The binding site on ferrous iron transport protein A, from Epsilonproteobacteria, posed a mixed chemical problem. Its strands and helices presented small nonpolar patches among arginines and acidic residues, so a binder had to cover greasy surface while accommodating charges of both signs.

Target sequence: MKLTDMKISQEGIIKKVTAQEPIRGRLFAMGITKGNRIKLLDHTLKKQTWEVEVEGTRVALRDEEAKAIEVENE

Starting minibinder, 89 residues: GYRLRSYVIEPIGKNSEVIDLDLVDDETGERVDGLVLRSRETERVTIRVRLADGSFVTRIMRVPASAPSLDLVELIERFLISQGILPPQ

Modelled complex:
Amino acid sequence: MKLTDMKISQEGIIKKVTAQEPIRGRLFAMGITKGNRIKLLDHTLKKQTWEVEVEGTRVALRDEEAKAIEVENE
Amino acid sequence: GYRLRSYVIEPIGKNSEVIDLDLVDDETGERVDGLVLRSRETERVTIRVRLADGSFVTRIMRVPASAPSLDLVELIERFLISQGILPPQ
Repeated sequence: MKLTDMKISQEGIIKKVTAQEPIRGRLFAMGITKGNRIKLLDHTLKKQTWEVEVEGTRVALRDEEAKAIEVENE
Repeated sequence: GYRLRSYVIEPIGKNSEVIDLDLVDDETGERVDGLVLRSRETERVTIRVRLADGSFVTRIMRVPASAPSLDLVELIERFLISQGILPPQ
């Protein structure tokens, strides 16, 4: 499922990142890559910006970045 | 260099906010992508600015949960000046 389909506070393992460069490289630099754990914390009212936790750090993602993250439950 | 044309502050729930920076290259008019997350729970601010060459400037700073949002904008501007992204005042 996509990160953007997760419930608030749900955590998953990143299965793949479907974005092209330069978005893929930006996500990789933040630790968002296959095999890493990611947690959806919250989002803005209109879901334009997403708050996540990766490797103990909270970061904001734009909607196009968040939609490119596929996660496995558990 | 770049200049800060404007910014937008948007809440995320009760305890977080996003500051979206409208940075513009003075020579080309090109927008530079600047996105900042403030979390009151962790008392951390994560600054992420993508330069025109595709590189990132990032910083994590400690900021008290009580700090006003306008103080946050000033801290971000000082950081960007220290990195040579914004010109000194």

All structures and changes in binding described here were computed by a model, not measured.

At the start, binder L35 and L37 lay against the target strand running from R58 to R62, and binder I12 rested near target D42 to T44. Each variant was compared with the reference, meaning the best design up to that point.

## Variant 1: R50D

R50D, in binder strand 4, ranked better and was carried forward. The arginine had only grazed target P22 and R26, whereas aspartate formed salt bridges with target R26 and R62. Placing an acid among these arginines probably outweighed its closeness to target E65 and the loss of binder D33's bridge to R62.

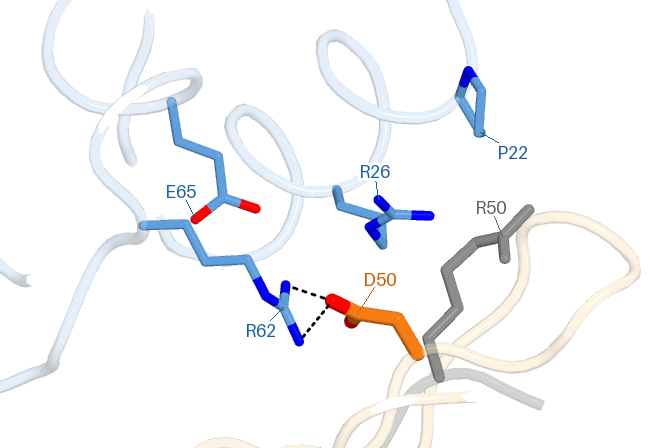
R50D near target P22, R26, R62 and E65, with the old side chain gray, the new one orange and target residues blue. These views use one predicted model apiece and draw its polar contacts as dashes; only those that persist from model to model count as bonds in the text.

## Variant 2: E41Q

Predicted binding was much weaker with E41Q, in a binder loop. A salt bridge to target R58 became a hydrogen bond, and binder T42 and T46 lost their contacts with R58, although others appeared elsewhere. Glutamine has nearly the shape of glutamate, which pointed to the missing charge as the cause.

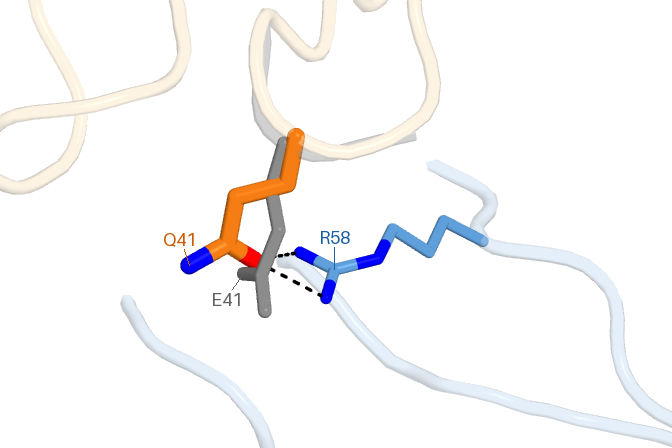
E41Q beside target R58.

## Variant 3: S16K

S16K, in binder strand 2, was expected to hurt. Serine had hydrogen-bonded to target E51, and lysine formed salt bridges with both E51 and target D42. However, binder I12 lost contact with E51, and binder L37 with target R58 and V59. The longer side chain may have gained its bridges at the expense of neighboring packing.

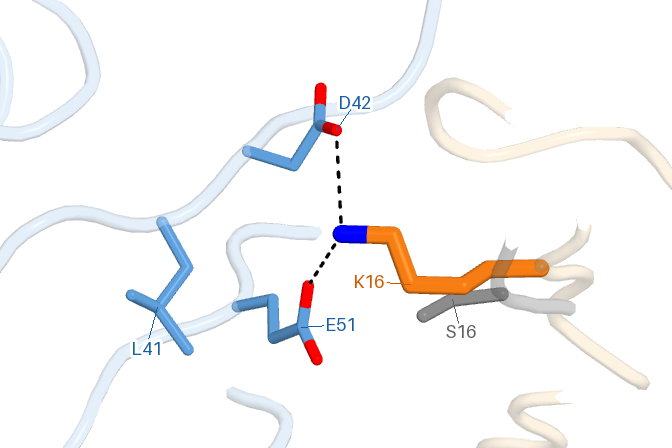
S16K with target L41, D42 and E51.

## Variant 4: L35V

The change L35V, in binder strand 3, ranked worse. Leucine had spanned target A60, L61 and R62, but valine reached only R62. Both are nonpolar, so the shorter reach was the likely cost.

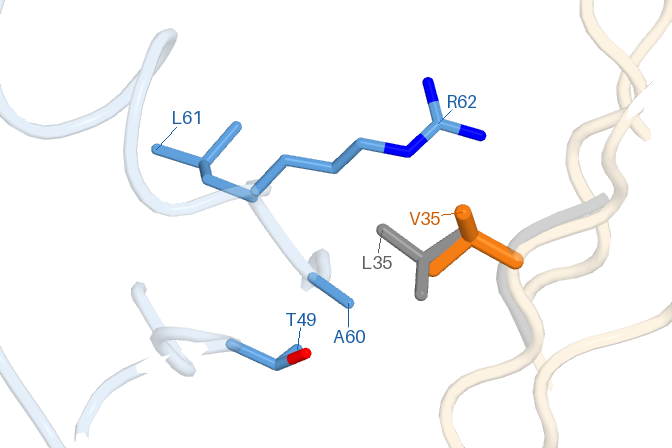
L35V opposite target T49, A60, L61 and R62.

## Variant 5: I12Y

In binder strand 1, I12Y was predicted to be very damaging. Isoleucine had nestled against target D42, H43, T44, W50 and E51. The variant could not be placed reliably on the target, so its contacts were unknown, though the ring may have been too bulky for this spot.

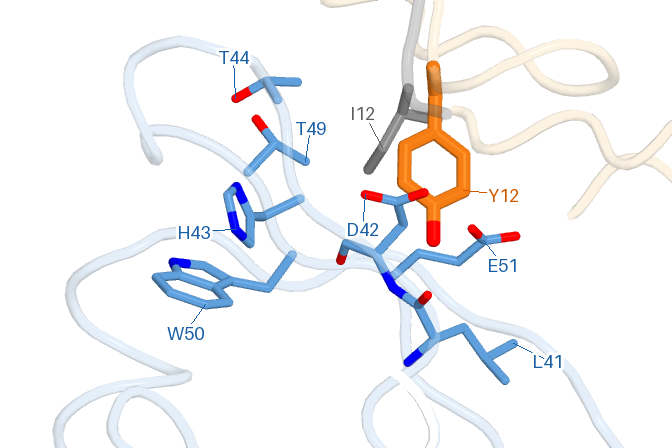
I12Y laid onto the reference's pose, with target L41, D42, H43, T44, T49, W50 and E51.

## Variant 6: E41R

Reversing a binder loop charge with E41R ranked far worse. Glutamate had paired with target R58, and no dependable bound arrangement emerged with arginine. Repulsion was plausible, and together with E41Q the result suggested that this position needed a negative charge.

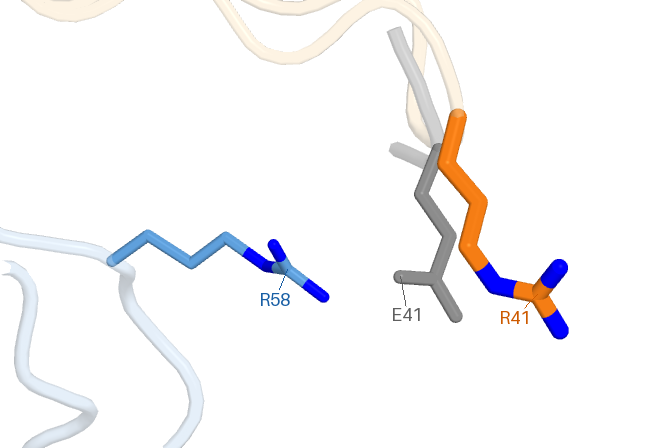
E41R and target R58.

## Variant 7: G54W

G54W, in binder strand 5, strengthened predicted binding and joined R50D in the reference. Glycine, having no side chain, had made only glancing contact with target P22 and R26. Tryptophan lay against target E21 and P22. Aromatic rings often stack well on proline, and the added coverage probably supplied the gain.

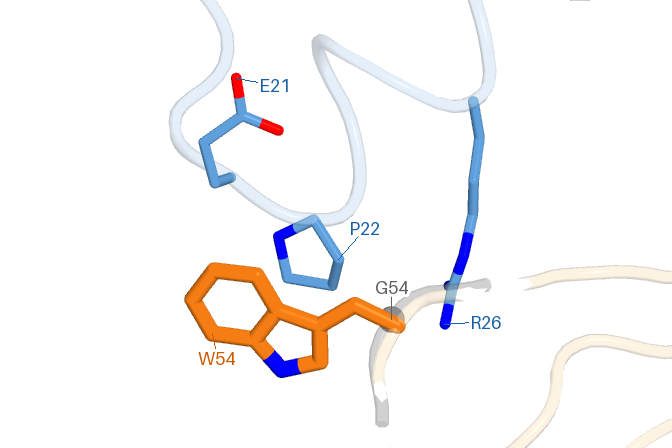
G54W with target E21, P22 and R26.

## Variant 8: L35T

L35T was expected to hurt greatly. Threonine in binder strand 3 still touched target A60 and made a hydrogen bond to target R62, but gave up leucine's packing on L61 and R62. Polar groups already bond with water when unbound, so the new bond probably repaid little of that loss.

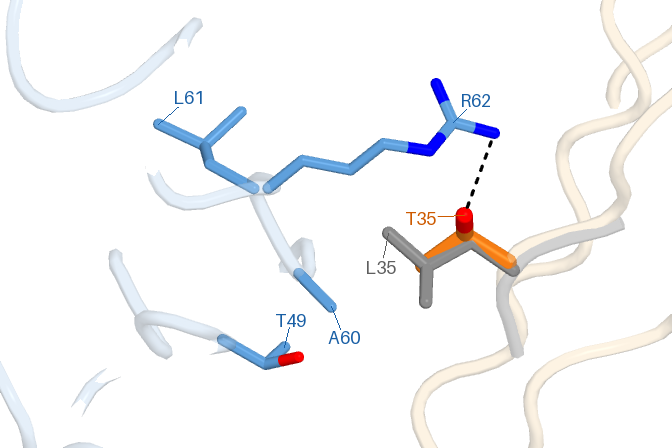
L35T facing target T49, A60, L61 and R62.

## Variant 9: L35F

A larger side chain at the same binder position, L35F, ranked far worse. Phenylalanine kept contact with target A60 and R62 but lost L61, and R62's salt bridge passed from binder D50 to D20. With smaller, polar and larger replacements all disfavored, the site appeared to select leucine's particular shape.

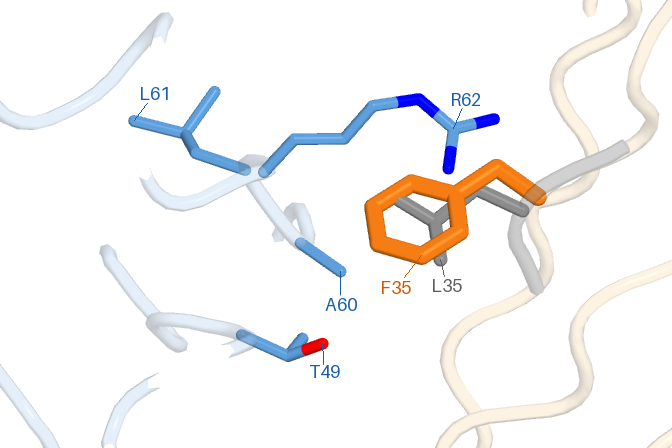
L35F near target T49, A60, L61 and R62.

## Variant 10: S39E

With S39E, in binder strand 3, predicted binding was weaker. Serine had scarcely met target E51 and R58, while glutamate leaned on R58 without forming a salt bridge. Binder T42 and T46 lost their contacts with R58, and binder S16 its hydrogen bond to E51, suggesting that the longer side chain disturbed its neighbors.

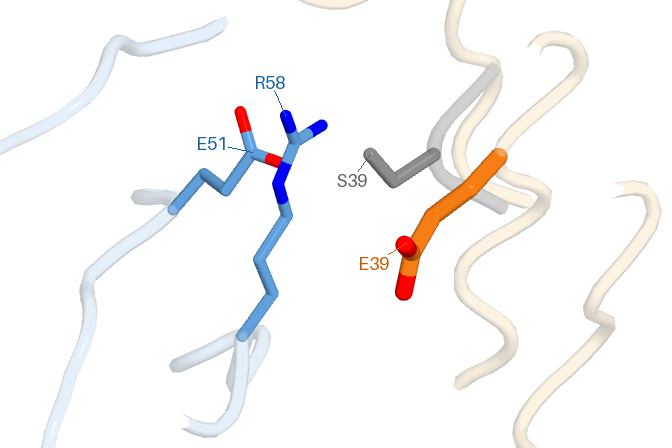
S39E alongside target E51 and R58.

## Variant 11: E41Q

E41Q, now made in the reference containing W54, again ranked far worse. The salt bridge to target R58 once more became a hydrogen bond, this time with no other contacts changing. That strengthened the inference that the charge itself mattered.

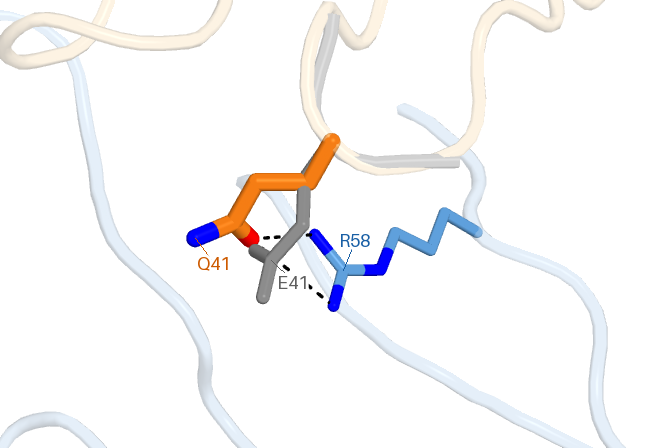
E41Q next to target R58.

## Variant 12: T46H

T46H, in binder strand 4, was predicted to be advantageous and was kept alongside R50D and G54W. Threonine's hydrogen bond to the backbone of target R58 gave way to histidine packing against target V59. Target R62 also switched its salt bridge from binder D50 to D20. Covering the nonpolar valine may have been worth more than the lost bond.

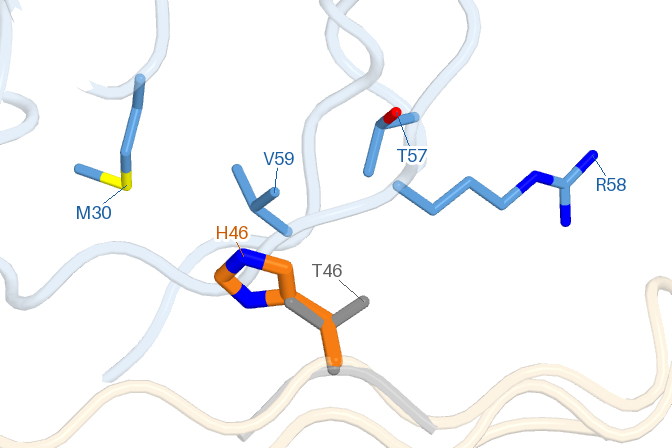
T46H with target M30, T57, R58 and V59.

## Variant 13: F56E

In binder strand 5, F56E weakened predicted binding. Both side chains touched R26 and A29 on a target helix, so the partners alone did not explain it. Glutamate formed no salt bridge with R26, and an aromatic ring probably suited the alanine and the arginine's hydrocarbon stem better.

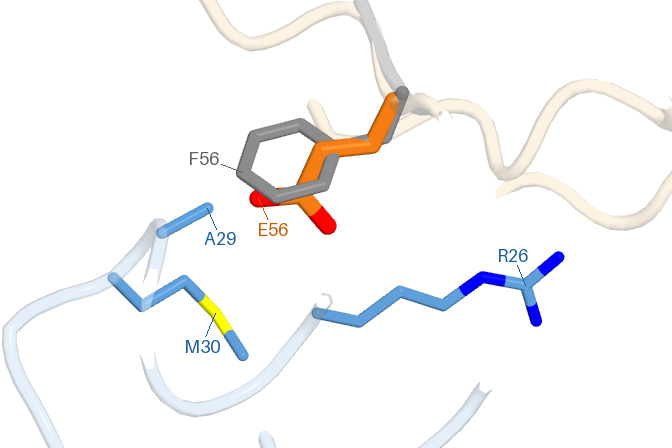
F56E beside target R26, A29 and M30.

## Variant 14: I60N

I60N, also in binder strand 5, was predicted to be tolerated, ranking about level with the reference, which kept isoleucine. Asparagine largely withdrew from target T57, where isoleucine had rested. That contact seemed to contribute little.

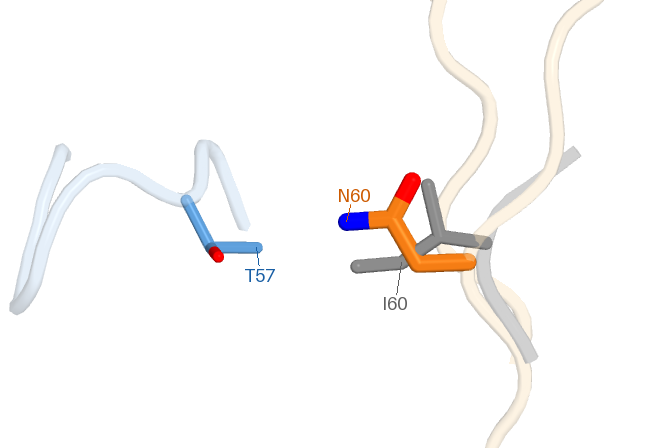
I60N and target T57.

## Variant 15: V18T

Predicted binding fell sharply with V18T, in binder strand 2. Valine and threonine both sat against target T49, leaving the drop unexplained by contacts. Threonine replaces a methyl group with a hydroxyl, which may have been stripped of water without gaining a bonding partner.

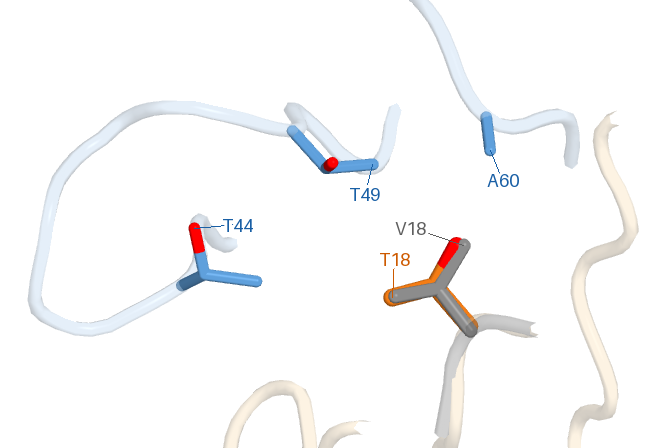
V18T among target T44, T49 and A60.

## Variant 16: T42E

The binder loop change T42E ranked worse. Glutamate retained threonine's packing on target R58 and added a salt bridge to it, while target R62 moved its bridge from binder D20 to D50. The contacts offered no clear reason, though an extra acid beside binder E41 may have competed for the same arginine.

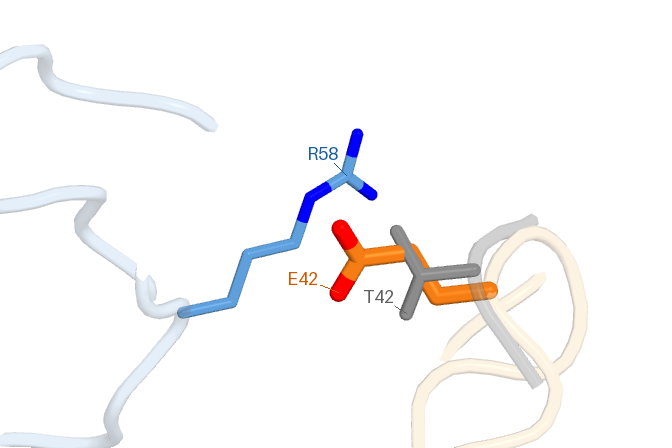
T42E near target R58.

## Variant 17: G13Y

G13Y, in a binder loop, was predicted to be highly damaging. Tyrosine lay against target D42, which glycine had only brushed, so lost contact was not the explanation. Glycine permits backbone angles that other residues resist, and the loop may have needed that freedom or lacked room for a ring.

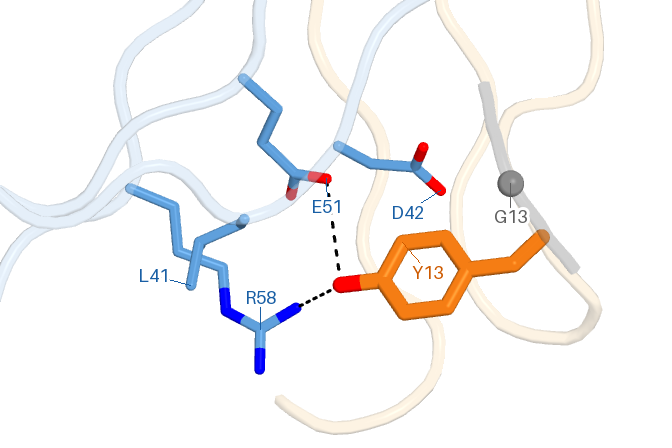
G13Y with target L41, D42, E51 and R58.

## Variant 18: E10A

E10A, in binder strand 1, was expected to hurt severely. Glutamate had rested on target T44, which alanine hardly reached. The lost packing probably contributed, although this change also removed a charge and could not separate the two effects.

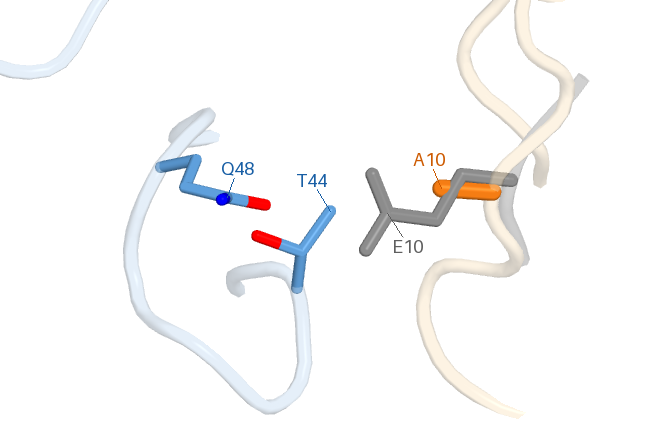
E10A opposite target T44 and Q48.

## The resulting design

The best design overall was variant 12, combining R50D, G54W and T46H. It ranked far better than the start, and its interface was predicted with confidence.

Final sequence: GYRLRSYVIEPIGKNSEVIDLDLVDDETGERVDGLVLRSRETERVHIRVDLADWSFVTRIMRVPASAPSLDLVELIERFLISQGILPPQ

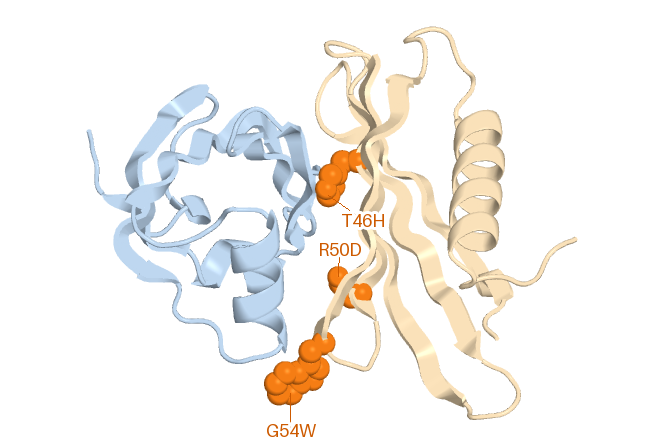
The whole final complex, with the target pale blue, the binder pale orange and the side chains changed by T46H, R50D and G54W as orange spheres.

Against this target, the predictions favored closely fitted nonpolar side chains over its strands: leucine at binder position 35 on target A60 to R62, isoleucine at 12 near target D42 to T44, and valine at 18 on target T49. Binder L37 also lay on this surface but was never varied. Rings were favored at binder positions 46, 54 and 56, with histidine on target V59, tryptophan on target E21 and P22, and phenylalanine on target R26 and A29.

They also favored acids at binder positions 41 and 50, facing target R58 and R26 respectively, along with keeping binder E10 and the small residues G13, S16, S39 and T42. Binder position 60 appeared more forgiving. The predictions argued against neutralizing or reversing the charge at 41, resizing the fitted nonpolar residues or making them polar, and replacing those small residues with long or bulky ones, even where a new salt bridge resulted.